# Mutating a minibinder against the acetyltransferase YdaF

An aspartate sits on a helix of YdaF, a putative ribosomal N-acetyltransferase from Roseobacteraceae, offering its negative charge beside an exposed strand edge. A tyrosine, a methionine and an arginine from a 66-residue minibinder all converged on it in the starting design. Every structure and every change in binding described here was computed, not measured.

Target sequence: MTQTVPVMTGPPPLTLTGPRVTLRAPVDADARARMALGYDPGILQAYGQDIAATAAFTPERSESWLAEQRGAGAWMITVDDVLIGTVRLHSPVEADRRAQIAIGLLDATQLGRGFGTEALRLVIDHAFDGLNLHRLSLRVLADNTRAIRCYARLGFVEEGRERQSARVPDGWQDDLIMGLLAADWDGGAA

Starting binder: LPGYEGVELRFVVVFVKKGYVMIWLRYLYKGEEYLEAYRLTLKDGRDFLKYLLDNHKIEKFEIIIR

In silico complex, binder last:
């Protein structure tokens, strides 16, 4: 058998560990943890998968959420073993060596502490080193200035704007498209 | 950093970056295989690698400079 360099694959079962955050596969207990977090109107929404953030989390909804995260191959973002969010690679185009990245923090008390940035650095390093991707891209609501600034500091560049592509409670908002090339990745500053 | 007591380190890959390292581990623990990666400062990465080398036999070890 030819021994090859281990290919670092996306989640699961790969665990990614940074200075403060750990990205791990979803576990059954995450449904209860998600339910305990509840709805927080100050929390930033990830793409469409968090559209029901205004509704109470029942046990049934929490199990459905967990199944969605497993089906999407999402990592759970944890700090000191406490669930604070999710991150995933999605919409791969293997022939082009590209994928999209999506992140959502679920605990408003953790906003502004750099945990999302740390989680993104781990996934970006994995995508470029482990998966040998050439390009990552993402969509972000145009008015989500905190997220846009975070992506820009990581080296993502705005590449386009999709007019009224997102339905929100009080109407429609644009999405920005941002991209990052492996050749331009510098580790995102410590 | 966690201890790796009772594990059999199969493969360790170190990606040396500008100002940090990514250390990838494939190991066996109680019959199950695990894949883990760490993003560490150069200092913490060096300390972690020394710990691994001092306390384990590593079947395969690679360093990749990026």
């Amino acid at each position: 058998m030819t021994q090859t360099v281990p290919v670092m694959t996306g989640p699961p079962p790969l665990t990614l560990t940074g200075p403060r955050v750990t990205l791990r596969a979803p576990v059954d207990a995450d449904a209860r943890a998600r339910m305990a977090l509840g709805y927080d109107p100050g929390i930033l929404q990830a793409y469409g998968q968090d559209i029901a953030a205004t509704a109470a989390f029942t046990p049934e909804r929490s199990e459905s959420w967990l199944a969605e995260q497993r089906g999407a191959g999402a990592w759970m973002i944890t700090v000191d073993d406490v669930l604070i969010g999710t991150v995933r690679l999605h919409s791969p185009v293997e022939a082009d060596r590209r994928a999209q990245i999506a992140i959502g923090l679920l605990d408003a008390t953790q906003l502004g502490r750099g945990f999302g940035t740390e989680a993104l650095r781990l996934v970006i390093d994995h995508a470029f080193d482990g998966l040998n991707l050439h390009r990552l891209s993402l969509r972000v609501l145009a008015d989500n200035t905190r997220a846009i600034r975070c992506y820009a500091r990581l080296g993502f560049v705005e590449e386009g704007r999709e007019r009224q592509s997102a339905r929100v409670p009080d109407g429609w908002q644009d999405d920005l498209i941002m991209g990052l090339l492996a050749a331009d990745w510098d580790g995102g500053a410590a | 950093l966690p201890g790796y007591e009772g594990v059999e380190l199969r493969f360790v890959v170190v990606f040396v970056k500008k100002g940090y390292v990514m250390i990838w581990l494939r190991y066996l623990y109680k019959g199950e295989e695990y894949l883990e990666a760490y993003r560490l400062t150069l200092k913490d990465g060096r300390d972690f690698l020394k710990y691994l080398l001092d306390n384990h036999k590593i079947e395969k070890f690679e360093i990749i400079i990026r």

That aspartate was the target's Asp125, and its binder partners were Tyr20, Met22 and Arg39. One helical turn away, the target's Asp129 met the binder's Phe15, Lys17 and Arg66. The binder's third strand paired, backbone to backbone, with the target's Thr15 and Thr17. Each round mutated the best design so far, the incumbent.

## Round 1: Lys17 and Lys60

The variant with tyrosine in place of Lys17 and threonine in place of Lys60 was predicted to bind far worse. Lys17, on the binder's first strand, had formed a salt bridge with the target's Asp129, while Lys60, on the fourth, only grazed the target's Gln3. The variant could not be placed reliably. The missing bridge was the likelier cause, though neither mutation was tested alone.

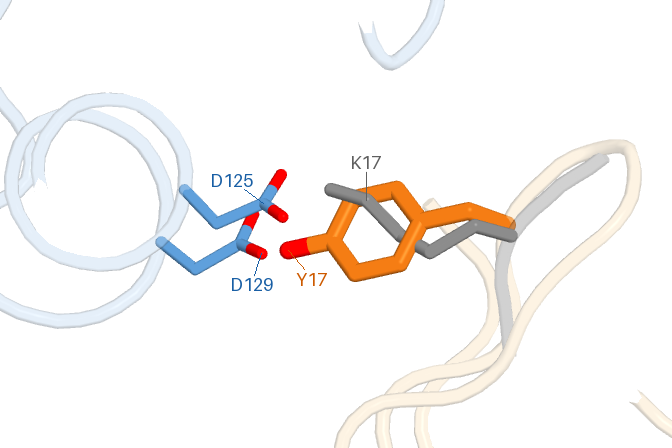
Tyrosine (orange) in place of Lys17 (gray), laid onto the earlier pose, with the target's Asp125 and Asp129 in blue. Throughout, dashed lines are the polar contacts of just the one model drawn; the text goes by what most predictions agree on, which may be fewer bonds.

## Round 2: Lys17 and Leu35

Leucine in place of Lys17 and arginine in place of Leu35 left a far weaker predicted binder, with no dependable pose. Leucine could not supply lysine's charge, and arginine put a charge where Leu35, on the third strand, had rested against the target's hydrophobic Leu14. Either could have been responsible.

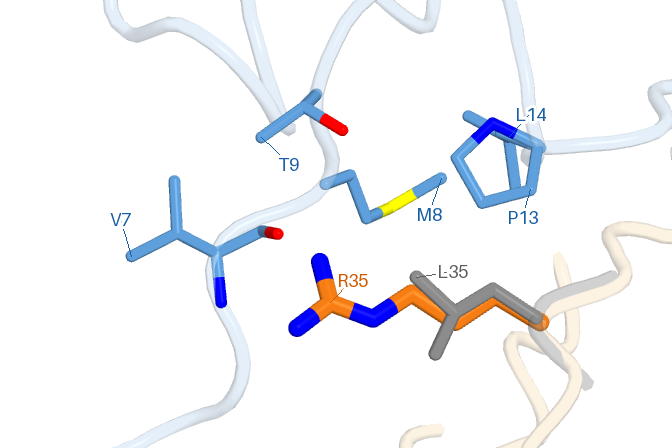
Arginine in place of Leu35, overlaid on the earlier pose near the target's Met8, Pro13 and Leu14.

## Round 3: Arg39

Carrying leucine in place of Arg39, the binder fell far behind the incumbent in modelled binding. Arg39 had formed a salt bridge with the target's Asp125, hydrogen-bonded to its Gly187 backbone, and lain against its Leu122 and like-charged Arg121. Leucine's side chain can make neither polar contact, which may be why no convincing pose emerged.

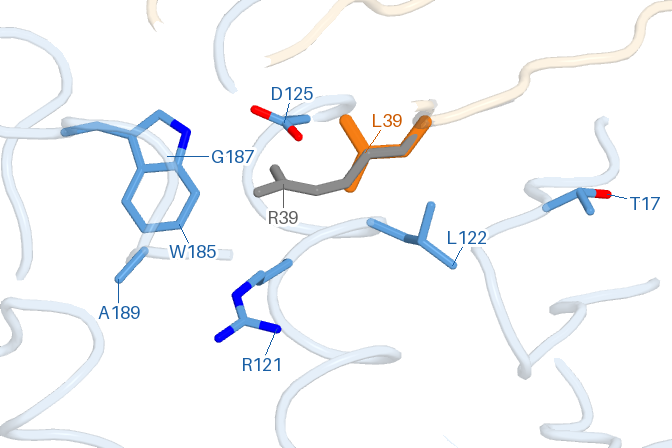
Leucine in place of Arg39, laid onto the earlier pose among the target's Arg121, Leu122, Asp125 and Gly187.

## Round 4: Arg66

Valine in place of Arg66 was expected to impair binding severely. This last residue of the binder had reached from a loop to give the target's Asp129 a second salt bridge. With short, uncharged valine the binder's placement became uncertain, suggesting that the bridge from its Lys17 was not enough.

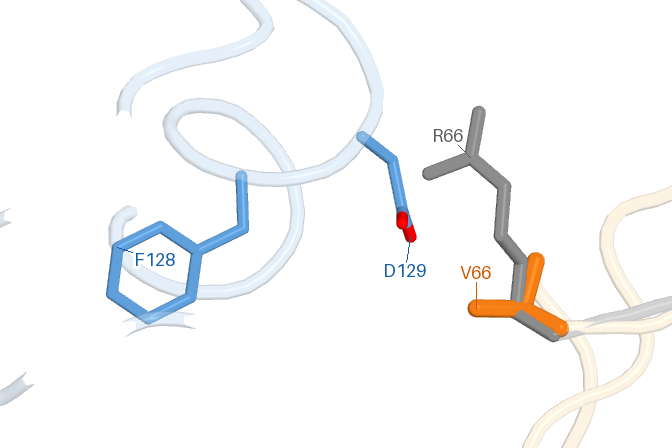
Valine in place of Arg66, overlaid on the earlier pose beside the target's Phe128 and Asp129.

## Round 5: Met22 and Tyr38

The variant with valine in place of Met22 and histidine in place of Tyr38 was predicted to bind better, and it became the incumbent. Methionine had pressed against the target's Asp125 from the second strand, whereas valine only brushed it. Histidine lay against the target's Thr17, as tyrosine had. These contacts did not explain the gain. Valine's preference for strands may have helped, but the credit belonged to the pair.

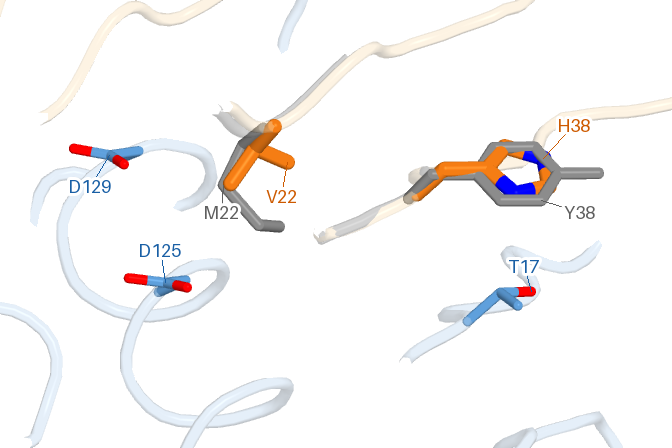
Valine in place of Met22 and histidine in place of Tyr38, with the target's Thr17, Asp125 and Asp129.

## Round 6: Phe15

Lysine in place of Phe15 made for a weaker binder in the prediction. The ring, on the first strand, had covered the target's Val5 and Asp129. Lysine instead hydrogen-bonded to the backbone of Asp129, and the binder's Arg66 lost its salt bridge there. The new bond apparently did not repay those losses.

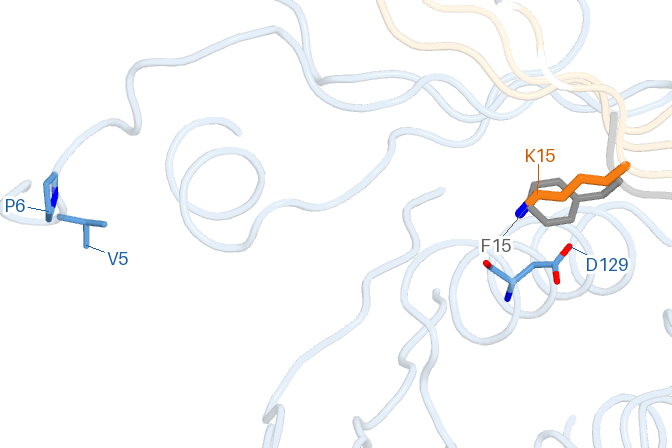
Lysine in place of Phe15, near the target's Val5, Pro6 and Asp129.

## Round 7: Val13 and Glu62

With arginine in place of Val13 and lysine in place of Glu62, the binder roughly matched the incumbent in computed binding, and neither mutation was kept. Val13 had touched the target's Pro6, but arginine found no lasting partner, and position 62 had none before or after. The pose shifted: the binder's Lys17 gained a bridge to the target's Asp125, while the binder's Trp24 left the target's Leu14 and Gly130.

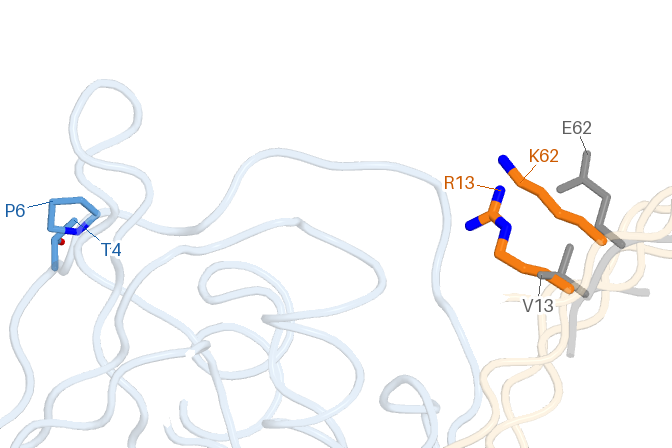
Arginine in place of Val13 and lysine in place of Glu62, with the target's Thr4 and Pro6.

## Round 8: Arg39

Methionine in place of Arg39 was predicted to weaken binding sharply, and it gave no trustworthy pose. Methionine is long and flexible like arginine, but lacks the charged tip that had engaged the target's Asp125 and Gly187. Reach alone seemed insufficient.

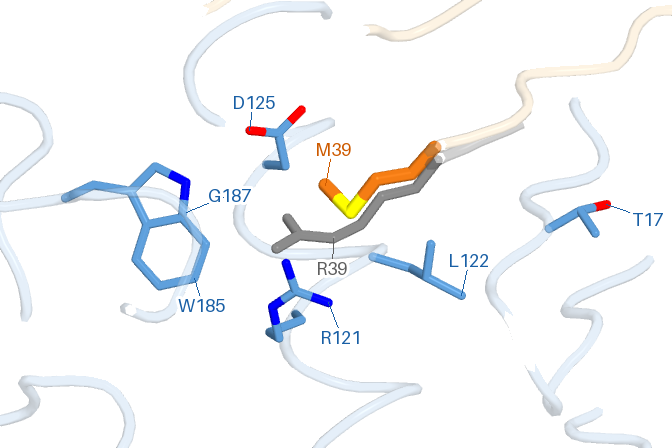
Methionine in place of Arg39, among the target's Arg121, Leu122, Asp125 and Gly187.

## Round 9: Ala37

The variant with tyrosine in place of Ala37 bound far worse in the model. Ala37 had sat midway along the paired strand, its backbone hydrogen-bonded to the target's Thr15 and Thr17. No reliable pose remained, perhaps because a large ring could not fit without pushing the strands apart.

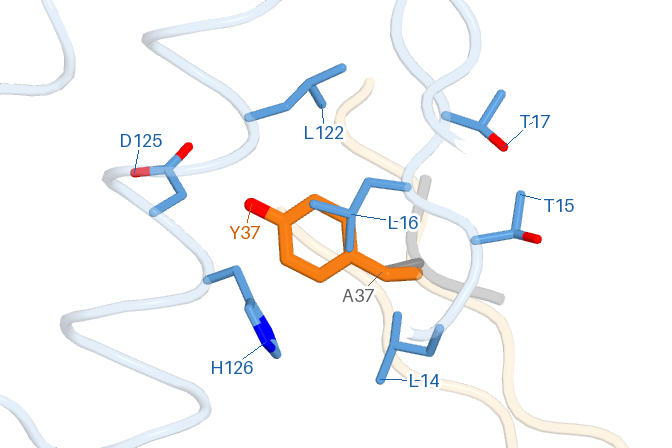
Tyrosine in place of Ala37, with the target's Thr15, Leu16, Thr17, Leu122 and His126.

## Round 10: Phe11

Glutamate in place of Phe11 produced a stronger predicted binder and was carried forward. Phenylalanine, on the first strand, had leaned on the target's Pro6, whereas glutamate made no persistent contact. The binder's Lys17 gained a bridge to the target's Asp125, and the binder's Trp24 lost the target's Leu14 and Gly130. The same exchange had brought no benefit in round 7, so the reason for the gain stayed unclear.

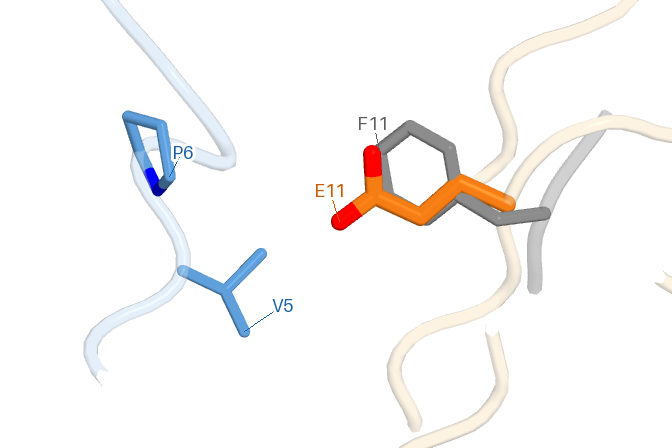
Glutamate in place of Phe11, near the target's Val5 and Pro6.

## Round 11: Leu35

Carrying aspartate in place of Leu35, the binder underperformed the incumbent in predicted binding. Aspartate still touched the target's Leu14, but the backbone hydrogen bond to its Thr15 was gone. A charged residue poorly suited to strands may have loosened this end of the pairing.

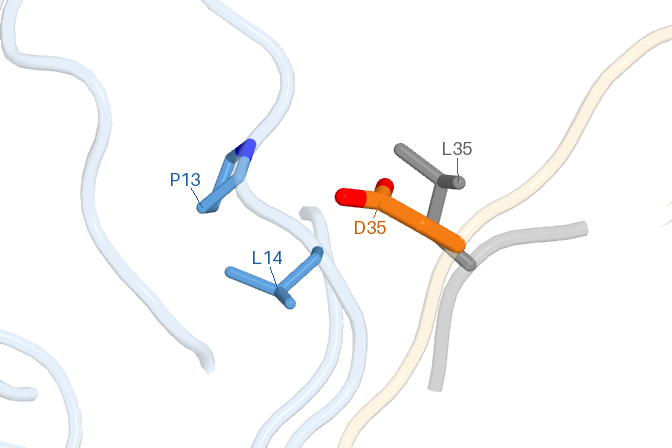
Aspartate in place of Leu35, beside the target's Pro13 and Leu14.

## Round 12: Phe15 and Trp24

Asparagine in place of Phe15 and isoleucine in place of Trp24 were expected to impair binding. Asparagine hardly reached the target's Asp129, and isoleucine lost tryptophan's contact with the target's Met8. The binder's Arg66 settled against Asp129, but its Lys17 lost the bridge to the target's Asp125. Shrinking either aromatic side chain could have cost useful packing.

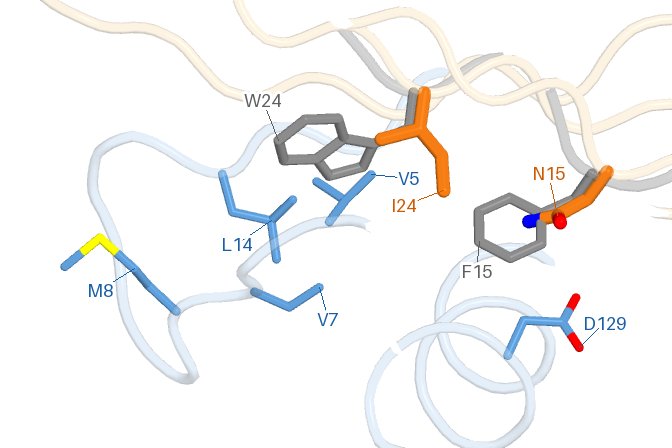
Isoleucine in place of Trp24 and asparagine in place of Phe15, with the target's Met8, Leu14 and Asp129.

## Round 13: Arg39

The variant with proline in place of Arg39 was computed to bind far worse and had no settled pose. Proline removed the charge, and it also lacks the backbone amide hydrogen used in strand pairing, which may have disturbed the link to the target's Thr17.

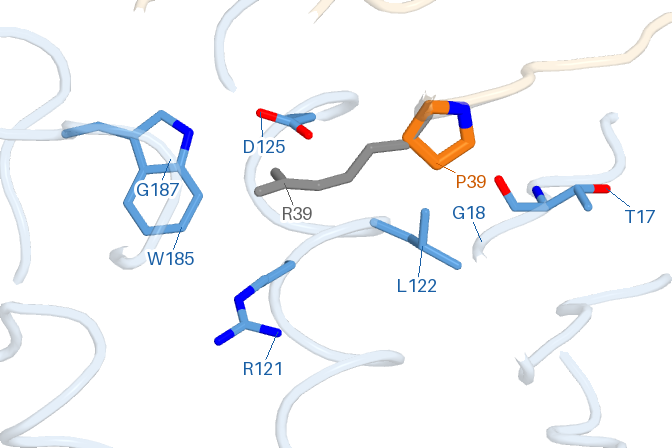
Proline in place of Arg39, laid onto the earlier pose near the target's Thr17, Gly18 and Asp125.

## Round 14: Glu62

Serine in place of Glu62 left a binder predicted to be about equally good, so the incumbent stayed. The pose shifted, but neither side chain held a contact with the target from this fourth-strand position, which probably explained the tolerance.

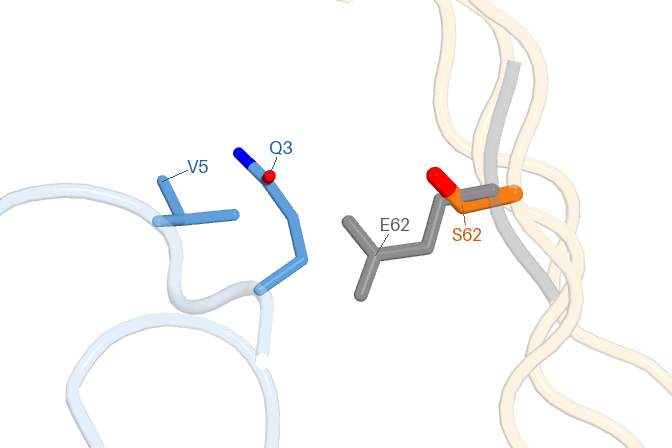
Serine in place of Glu62, with the target's Gln3 and Val5.

## Round 15: Arg39 and Arg66

With lysine in place of Arg39 and serine in place of Arg66, the binder trailed the incumbent badly in modelled binding and could not be positioned with confidence. The arginines had bridged to the target's Asp125 and Asp129, respectively. Lysine kept the charge without arginine's broad hydrogen-bonding tip, and serine kept neither. Whether lysine alone would have served remained unknown.

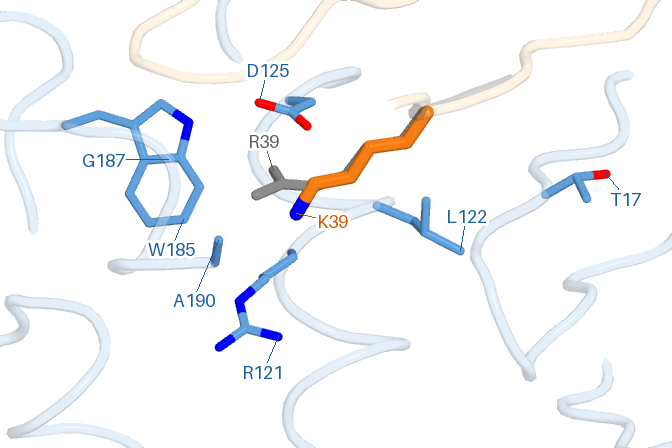
Lysine in place of Arg39, overlaid on the earlier pose among the target's Arg121, Asp125 and Gly187.

## Round 16: Ala37 and His38

Histidine in place of Ala37 and tyrosine in place of His38 were predicted to damage binding heavily, leaving no credible pose. Both positions had contacted the target's Thr17. Since the starting design had accommodated Tyr38, crowding at position 37 was the likelier explanation, in line with round 9.

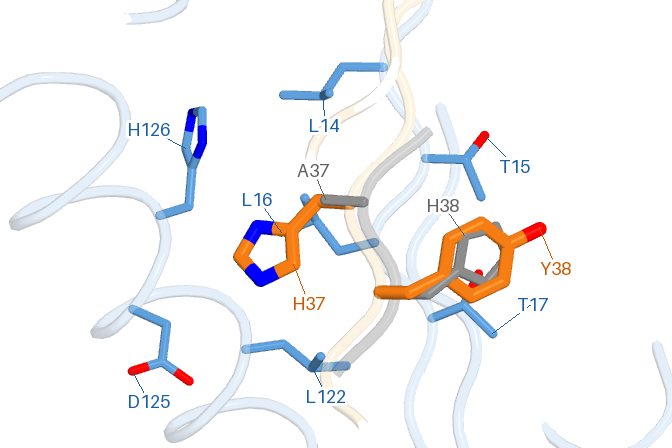
Histidine in place of Ala37 and tyrosine in place of His38, with the target's Thr15, Thr17, Leu122 and His126.

## Round 17: Trp24

The variant with tyrosine in place of Trp24 bound better in the prediction and became the incumbent. Tryptophan, on the second strand, had rested on the target's Met8. Tyrosine instead lay against the target's His126 and hydrogen-bonded to it. That pairing, well suited to a ring tipped with a hydroxyl, apparently outweighed losing the bridge between the binder's Lys17 and the target's Asp125.

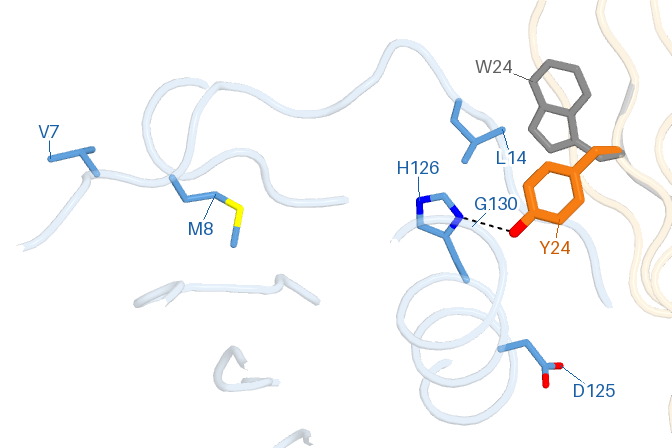
Tyrosine in place of Trp24, near the target's Met8, Leu14, His126 and Gly130.

## Round 18: Phe15

Methionine in place of Phe15 left a weaker predicted binder. Both side chains packed against the target's Asp129, so the contacts offered no clear explanation. A flat, rigid ring may have covered that surface better than a flexible chain.

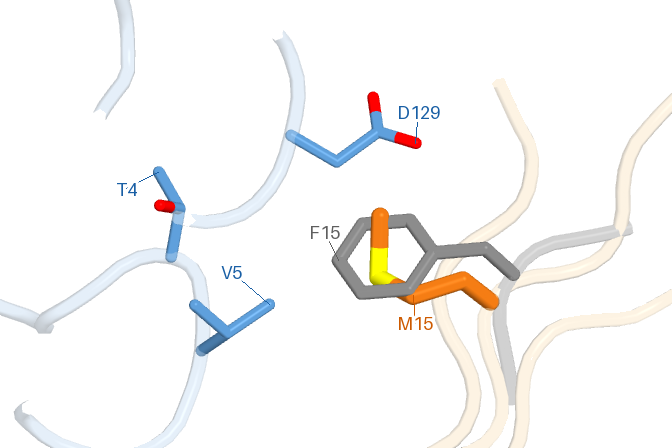
Methionine in place of Phe15, with the target's Thr4, Val5 and Asp129.

## What this target wants from a binder

The best design came from round 17. It carried Glu11, Val22, Tyr24 and His38, and was predicted to bind far better than the start, with a confidently modelled interface.

Final binder: LPGYEGVELREVVVFVKKGYVVIYLRYLYKGEEYLEAHRLTLKDGRDFLKYLLDNHKIEKFEIIIR

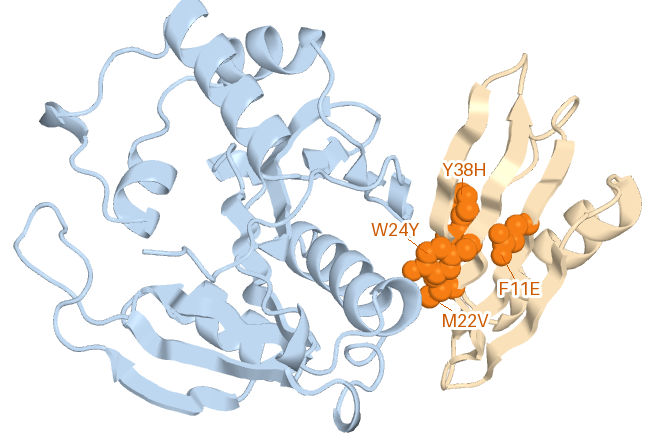
The final complex, with the target pale blue, the binder pale orange and the side chains that differ from the start as orange spheres.

The predictions favored positive side chains facing the target's two helical aspartates: the binder's Arg39 at Asp125, and its Arg66 and probably Lys17 at Asp129. They also favored an intact strand pairing with the target's Thr15 and Thr17, with hydrophobic leucine at binder position 35 and small alanine at 37.

Over the helix, the preferred binder residues were phenylalanine at 15 and tyrosine at 24, where it could hydrogen-bond to the target's His126. The binder's Tyr20 also made a hydrogen bond, to the target's Asp125, but was never varied. Its Val22 and His38 helped as a pair, Glu11 helped without a steady contact, and position 62 tolerated change.

The changes to avoid, by these predictions, were removing the charges that met the aspartates, putting a bulky ring at 37, placing aspartate at 35 and giving up the ring at 15.